Fitting a nanobody to a DUF2750 protein

The surface this nanobody covers is a patch of loops, strands and helices on a DUF2750 domain-containing protein from Alteromonadaceae, with hydrophobic side chains lying between acidic ones. Every structure here is modelled, and every effect on binding comes from calculation rather than experiment.

Target sequence, possibly one domain of the protein: MFPETISDKLADIVVKQSTSLSAEERLALLLQYVTKAQAVWLAKGANGFVMIENGDDIILPVWPHADLVMTWDVAAQSDVTPEQVALSEFLNTWLPGLQANQTGICVFPLSQEDAGIFMTAEELKQSLEEEAK

Starting nanobody: EVQLQASGGGLVQAGGSLRLSCAASRSNFIAFNMGWYRQAPGKQRELVASINVTGRANYPDSVKGRFAISRDNAENTVYLQMNSLKPEDTAVYYCNTMSFRGRQFWGQGTQVTVSS

Predicted structure:
């Protein structure tokens, strides 16, 4: 069960339970926990933030917790570290910039076969702002 | 590439109802915005309903209150419930989605014919 309170570390069972959620449940988890924790997590590689390429689209993966970044098969197979972005910076700087560049968002991906919910940066911004109310 | 398959069209009497469905392939999952369009002979294709990934819908005034779009993300399917149908609703109905870069993907159409 995902913690009701902010936690620096997730128990192994919580990580396992989180990866068994549906894509829609992972979106709901991100919305709920990010507004409590006031932070979102990205995958940082040696040459910048790791992105998904899907045809001509560029897509930024995001996670509700650092321990969940490494559940992504791409992150587990490379020199990726979780990087925190404060929620205020994410809402006011990242999401507007991503939207302006037509860069999509992918919420809590696990693998190519289970890539999670894809949404626009503006849709995620609106969803996070509504969750915080 | 996303492949879309629309179905559920047919012949219906004025005042009647139809429910269209559109299934999208999961191999190239681009399902954040889905829409239904229609095209009558000699006219341009027009939007009749759209829905985003969180379920927010939008409709033009010509169908608002009569048509309802919904989606099932687990089945990667979008539906159009059409009520109180009028002869003016006669058209080929197409479902569509688009990439983040704005490239559109269209399904094959399904014919809806409303008789008076």
């Amino acid at each position: 069960m995902f913690p009701e309170t902010i936690s620096d570390k997730l128990a192994d069972i919580v990580v396992k339970q989180s990866t068994s959620l549906s894509a829609e449940e992972r979106l709901a988890l991100l919305l709920q926990y990010v507004t409590k924790a006031q932070a979102v997590w990205l995958a940082k590689g040696a040459n910048g933030f790791v992105m998904i390429e899907n045809g001509d689209d560029i897509i930024l993966p995001v996670w509700p917790h650092a321990d969940l970044v490494m559940t992504w098969d791409v992150a587990a197979q490379s020199d990726v570290t979780p990087e925190q972005v404060a929620l205020s910076e994410f809402l006011n700087t990242w999401l507007p910039g991503l939207q302006a560049n037509q860069t999509g968002i992918c919420v809590f991906p696990l693998s190519q076969e289970d890539a999670g919910i894809f949404m626009t940066a503006e849709e995620l911004k609106q969803s996070l702002e509504e969750e915080a109310k | 590439e996303v492949q879309l398959q629309a179905s559920g069209g047919g012949l219906v009497q004025a005042g009647g109802s139809l429910r269209l469905s559109c299934a999208a392939s999961r191999s190239n999952f681009i399902a954040f915005n889905m829409g239904w369009y229609r095209q009558a002979p000699g006219k341009q294709r027009e939007l009749v309903a759209s829905i985003n990934v969180t379920g927010r819908a939008n409709y033009p005034d010509s169908v608002k209150g009569r048509f309802a779009i919904s989606r099932d993300n687990a089945e990667n399917t979008v539906y159009l419930q059409m009520n109180s149908l009028k002869p003016e609703d006669t058209a080929v109905y197409y479902c569509n989605t688009m990439s983040f870069r704005g490239r559109q993907f269209w399904g094959q159409g399904t014919q809806v014919t409303v008789s008076s």

Numbering runs sequentially along each chain and follows no antibody scheme. Replacements are always in the binder, and each round modifies the running best, initially the starting nanobody.

Problem: In CDR1, binder F29 grazes target N54, while in CDR2, binder R56 forms a salt bridge with target E130. How does F29I+R56I compare with the running best?

Solution: It falls short in predicted affinity, and no reliable binding pose emerges. Isoleucine cannot pair with a carboxylate, so the lost bridge is a plausible cause, though F29I may contribute.

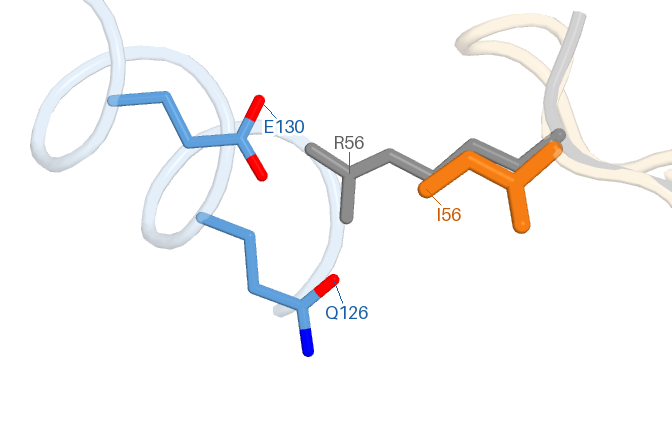
R56I overlaid on the earlier pose near target Q126 and E130, with the old side chain gray, the new one orange and target residues blue. These views use one predicted model apiece and draw its polar contacts as dashes; a bond that most other predictions lack is treated as absent in the text.

Problem: Binder F32 rests on target T120. In CDR3, binder F100 packs against target D57, I59, G104, F118, M119 and T120, and its backbone hydrogen-bonds to D57. Up, down or flat after F32R+F100Y?

Solution: Predicted binding is down, with the placement uncertain. Either a charge at 32 or a hydroxyl in the largely nonpolar surroundings of 100 could be costly.

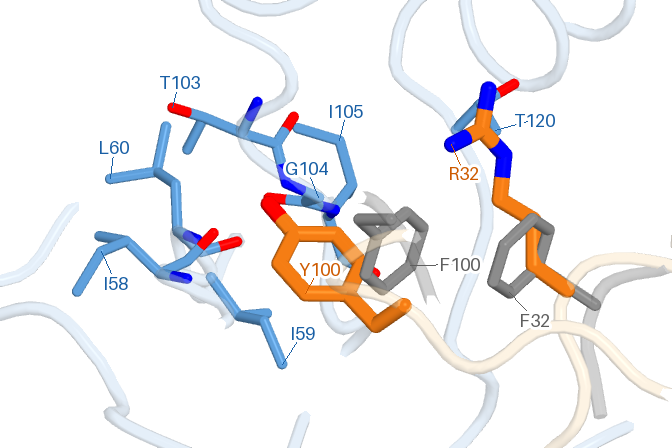
F32R+F100Y overlaid on the earlier pose near target I59, G104 and T120.

Problem: Can I order F29Y alone, changing the ring that brushes target N54, without losing binding?

Solution: No, binding likely drops. The model finds no convincing pose, and the original slight contact does not explain why one added hydroxyl matters.

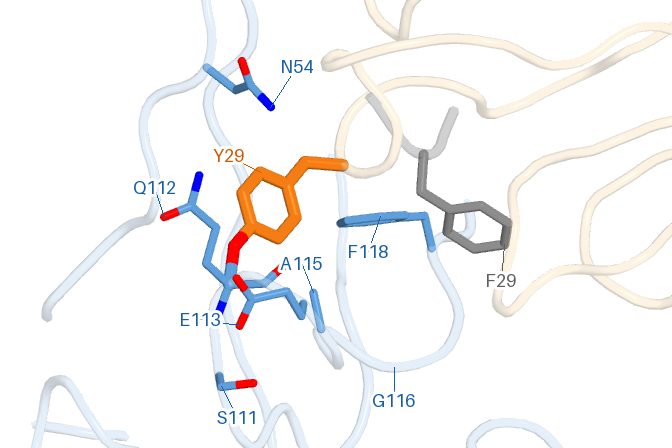
F29Y with target N54, G116 and F118.

Problem: Binder F32 leans on target T120, and binder N33 just reaches target T120 and E123. Is F32Y+N33F an improvement?

Solution: No, it is a predicted step backward, without a settled pose. Both side chains grow, which may crowd CDR1 against the target.

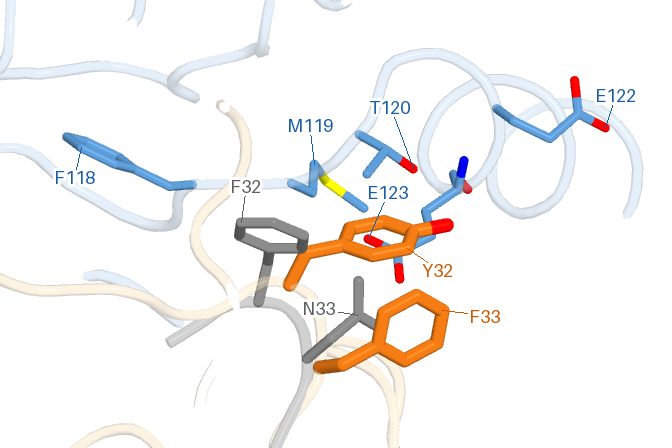
F32Y+N33F overlaid on the earlier pose near target T120 and E123.

Problem: Binder N33 skims target T120 and E123. Binder R101 lies against target D56 and D57, hydrogen-bonding to the backbone of D56 and, through its own backbone, to D57. How does N33K+R101Y compare?

Solution: It is expected to bind less well, and its position is unresolved. Tyrosine removes a positive charge beside two aspartates, a loss that lysine elsewhere may not offset.

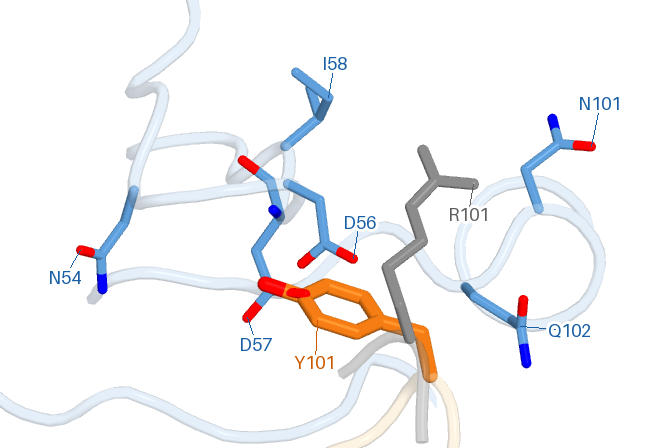
R101Y overlaid on the earlier pose near target D56 and D57.

Problem: Binder R56 pairs with target E130, and binder S99 lightly touches target D56 and D57. Which way does R56K+S99R move binding?

Solution: Down, by prediction, with no dependable pose. Positive charge near acids is evidently not enough: lysine may lack the reach needed at 56, or arginine may fit poorly at 99.

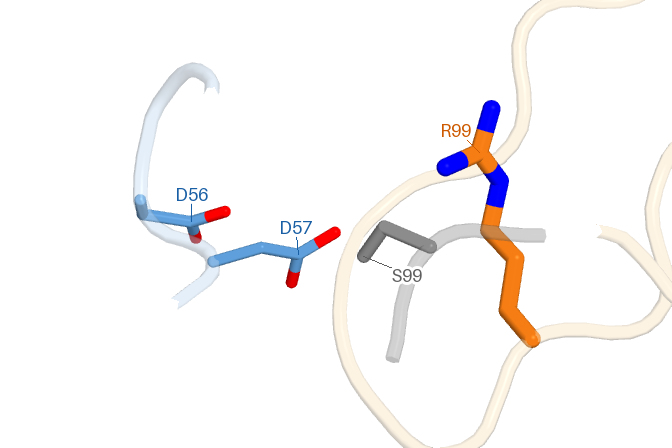
S99R overlaid on the earlier pose near target D56 and D57.

Problem: Binder F32 contacts target T120, and binder V53 sits on target I117 and M119. Can I order F32L+V53L without losing binding?

Solution: No, the model expects a drop and cannot place the nanobody with confidence. Both positions stay hydrophobic, so shape is the likelier difficulty.

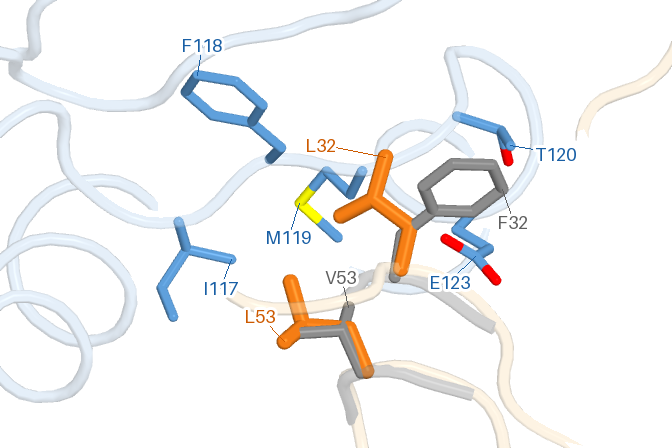
F32L+V53L overlaid on the earlier pose near target I117, M119 and T120.

Problem: Binder F100 nestles among target I59, F118 and their neighbours, whereas binder R103 has no lasting target contact. Is F100D+R103S an improvement?

Solution: No, predicted binding weakens, and no clear pose forms. Aspartate would put a negative charge in a greasy site beside target D57, making it the stronger suspect.

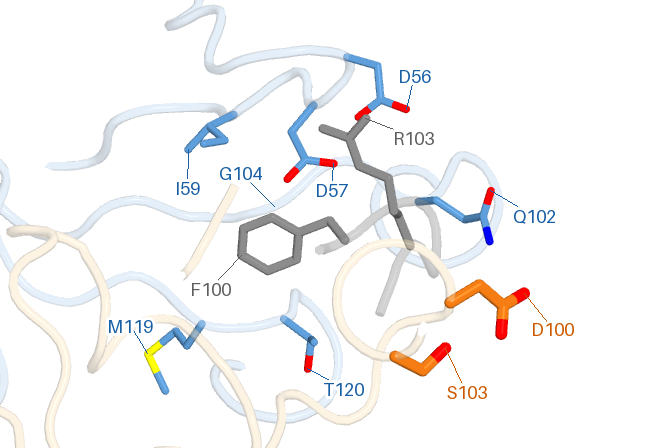
F100D+R103S overlaid on the earlier pose near target D57, I59 and M119.

Problem: Binder F100 fills that same site, and binder R101 lies along target D56 and D57. How does F100N+R101Q measure up?

Solution: It trails the running best in computed affinity, with its pose in doubt. The two amides give up both aromatic packing and positive charge, and either loss could matter.

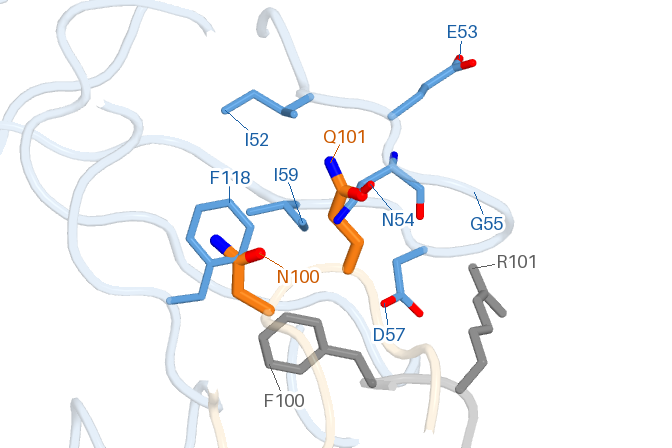
F100N+R101Q overlaid on the earlier pose near target D57, I59 and F118.

Problem: Binder F29 brushes target N54, and binder T54 is at the fringe of target M119 and S127. Up, down or flat after F29M+T54R?

Solution: Down in the model, which offers no trustworthy pose. Arginine might be too bulky at 54, but such faint starting contacts explain little.

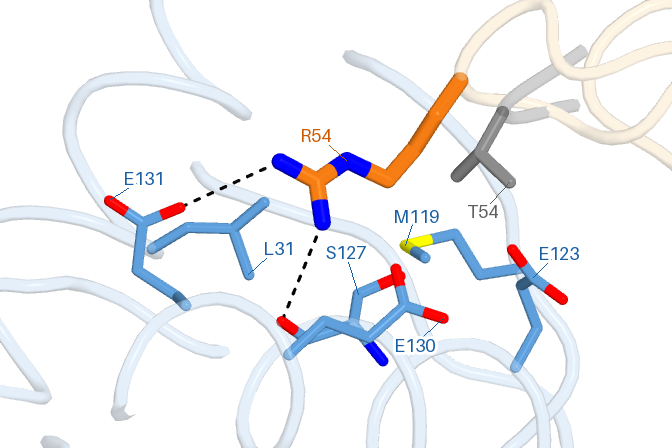
T54R with target M119, E123, S127 and E130.

Problem: Can I order F32N by itself, replacing the ring on target T120, and keep binding?

Solution: No, binding is expected to fall, and the pose is uncertain. This single change suggests that a polar amide poorly replaces the nonpolar contact at 32.

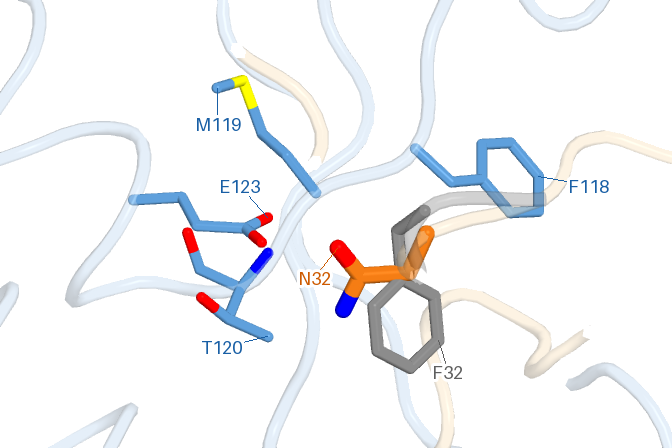
F32N overlaid on the earlier pose near target F118, M119 and T120.

Problem: Binder F100 spans target I59, G104 and F118 through T120, while binder R103 holds no steady contact. Is F100V+R103K an improvement?

Solution: No, it is a modelled setback with no firm pose. Valine is hydrophobic but probably too short for the space phenylalanine fills, although R103K is not tested separately.

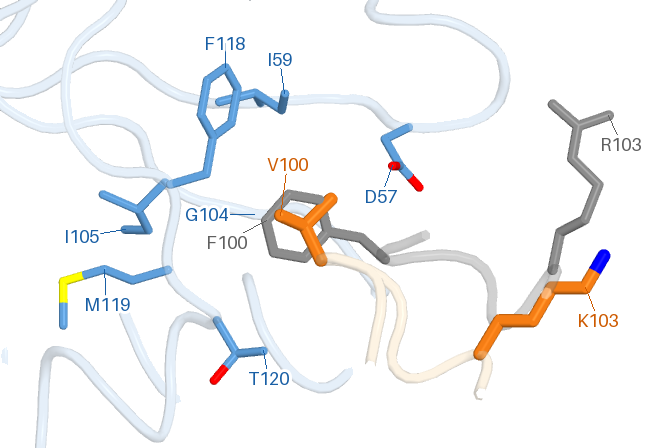
F100V+R103K with target I59, G104 and F118.

Problem: Binder F32 packs against target T120, and binder N52 against target E123. How does F32P+N52T compare?

Solution: It far outperforms the starting nanobody in predicted affinity and becomes the running best. Binder P32 lightly touches target F118 and M119. Binder T52 keeps the packing on target E123 and adds a hydrogen bond to it. That glutamate also gains a hydrogen bond and packing from binder T54, and a salt bridge from binder R56. A compact, rigid proline may let the loops settle while threonine helps organize CDR2 around the carboxylate, but their shares cannot be separated.

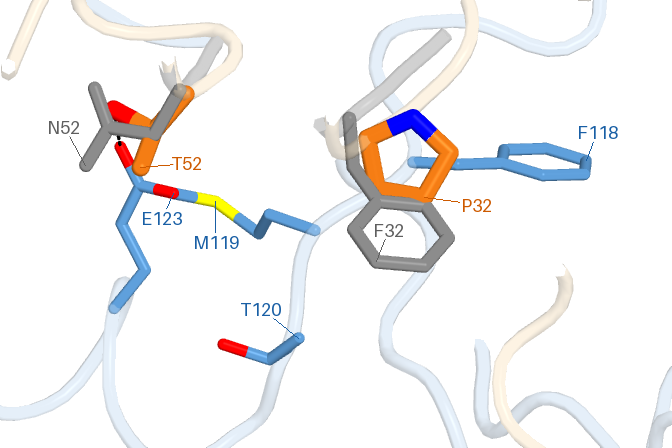
F32P+N52T with target F118, M119, T120 and E123.

Problem: Binder F29 now has no steady target contact, and binder S99 grazes target D57. Up, down or flat after F29Y+S99M?

Solution: Sharply down in the prediction, with no credible pose. Both side chains get larger, but the earlier contacts do not reveal whether one change or the pairing is responsible.

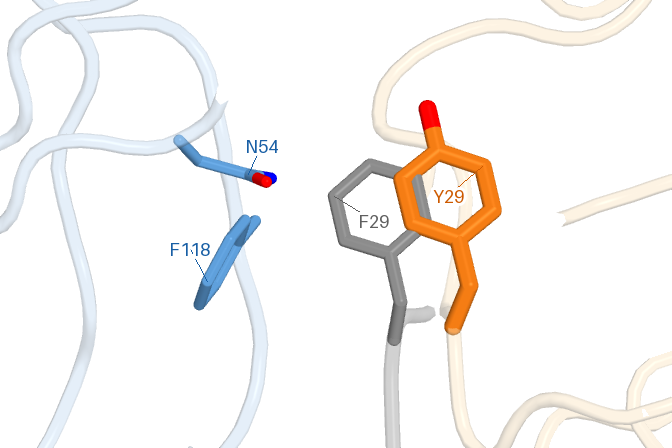
F29Y overlaid on the earlier pose near target N54 and F118.

Problem: Binder F29 makes no lasting contact, and binder I30 just touches target F118. Can I order F29Y+I30V without losing binding?

Solution: Yes, predicted binding holds about steady, though the running best stays unchanged. Binder Y29 packs on target F118, and binder V30 skims target I117 and F118. Tyrosine at 29 is thus tolerated in this setting, but its new contact brings no clear net benefit.

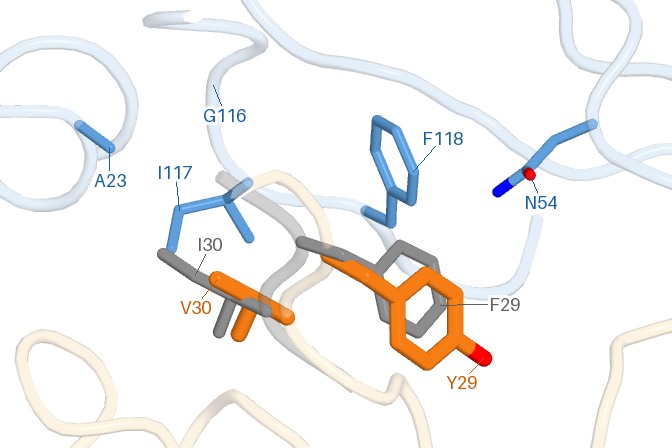
F29Y+I30V with target G116, I117 and F118.

Problem: Binder I30 brushes target F118, and binder M98 has no steady contact with the target. Is I30V+M98K an improvement?

Solution: Yes, a predicted improvement, and both replacements are carried forward. Binder V30 packs on target I117, while binder K98 still makes no steady contact. The smaller valine may sit more snugly, and lysine could help indirectly near an acidic target; neither is isolated.

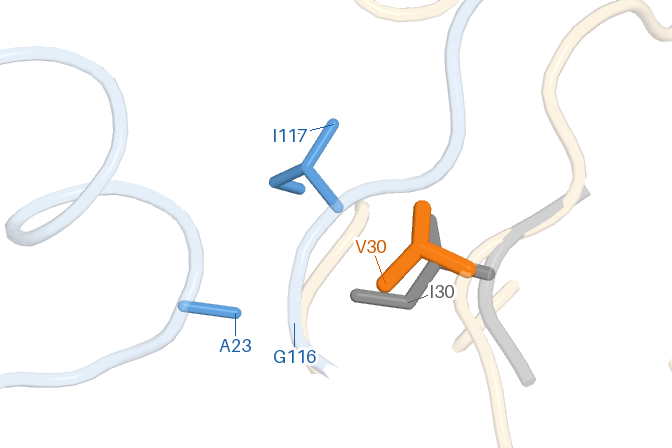
I30V with target A23, G116 and I117.

Problem: Binder S99 only grazes target D57. How does S99M alone compare with the running best?

Solution: It is predicted to bind far better and is kept. Binder M99 packs on target F118. CDR1 gains too: binder N28 and V30 form backbone-to-backbone hydrogen bonds with target A115 and G116, respectively, and V30 packs on G116. Flexible, nonpolar methionine probably suits the aromatic ring and helps seat the neighbouring loop. Its poor showing alongside F29Y, before I30V+M98K, suggests that the benefit depends on the surrounding residues.

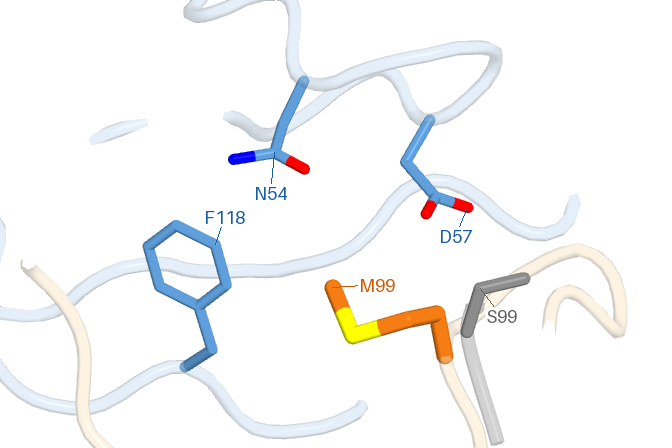
S99M with target N54, D57 and F118.

Problem: Binder P32 now packs on target F118 and M119, and binder F100 keeps its contacts, including target D57, I59 and F118. Up, down or flat after P32F+F100L?

Solution: Far down by prediction, with no reliable pose. The restored ring at 32 may disturb the seating of CDR1, and leucine may underfill the site at 100.

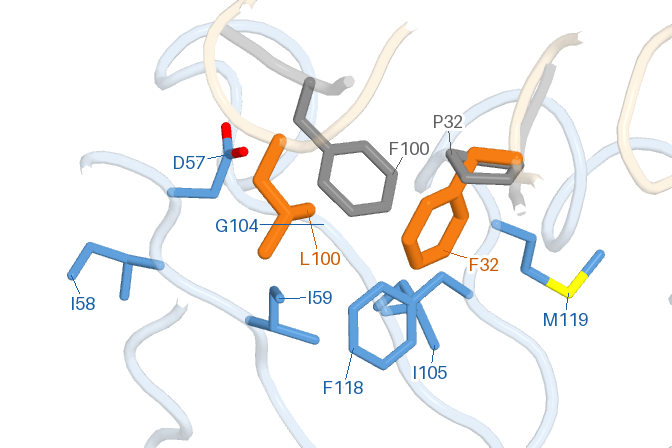
P32F+F100L overlaid on the earlier pose near target I59, F118 and M119.

The best design overall carries I30V+F32P+N52T+M98K+S99M. Its modelled interface is confident, and its predicted binding is far better than that of the start.

Final nanobody: EVQLQASGGGLVQAGGSLRLSCAASRSNFVAPNMGWYRQAPGKQRELVASITVTGRANYPDSVKGRFAISRDNAENTVYLQMNSLKPEDTAVYYCNTKMFRGRQFWGQGTQVTVSS

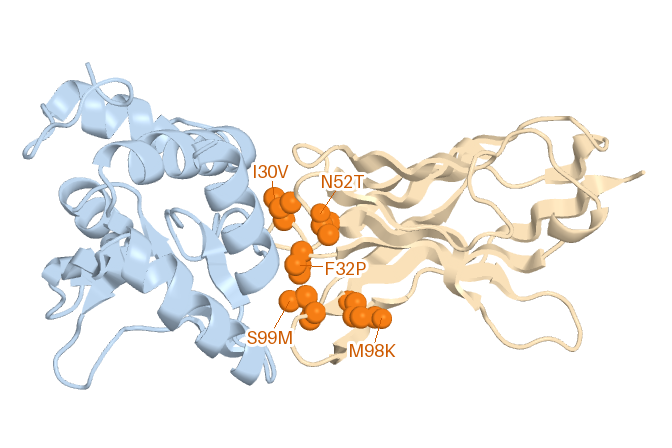
The final complex, with the target pale blue, the binder pale orange and side chains that differ from the start as orange spheres.

The predictions favor nonpolar cover for target I117, F118 and M119: phenylalanine at binder 29, compact valines at 30 and 53, proline at 32 and methionine at 99. Binder F100 makes the broadest contact, reaching target I59 and G104 as well. Backbone pairing completes this region, with binder N28 bonded to target A115 and binder V30 to target G116 and F118.

Around that core, they favor hydrogen-bond donors and well-placed positive charges. Binder T52 and T54 offer small hydroxyl side chains to target E123, while binder R56 bridges target E123 and E130 and bonds to Q126. On the other flank, binder R101 lies against target D56 and bonds to D57 through its backbone, and binder R103 forms a salt bridge with D57. Framework residue N73 of the binder hydrogen-bonds to target E24.

The predictions argue against replacing binder F100, R56 or R101, although each is changed only alongside another residue. They also discourage large or polar side chains at binder 32, and adding arginine simply because a target acid is near. What they favor is a close nonpolar fit at the centre, with polar groups positioned to meet the acids at its edges.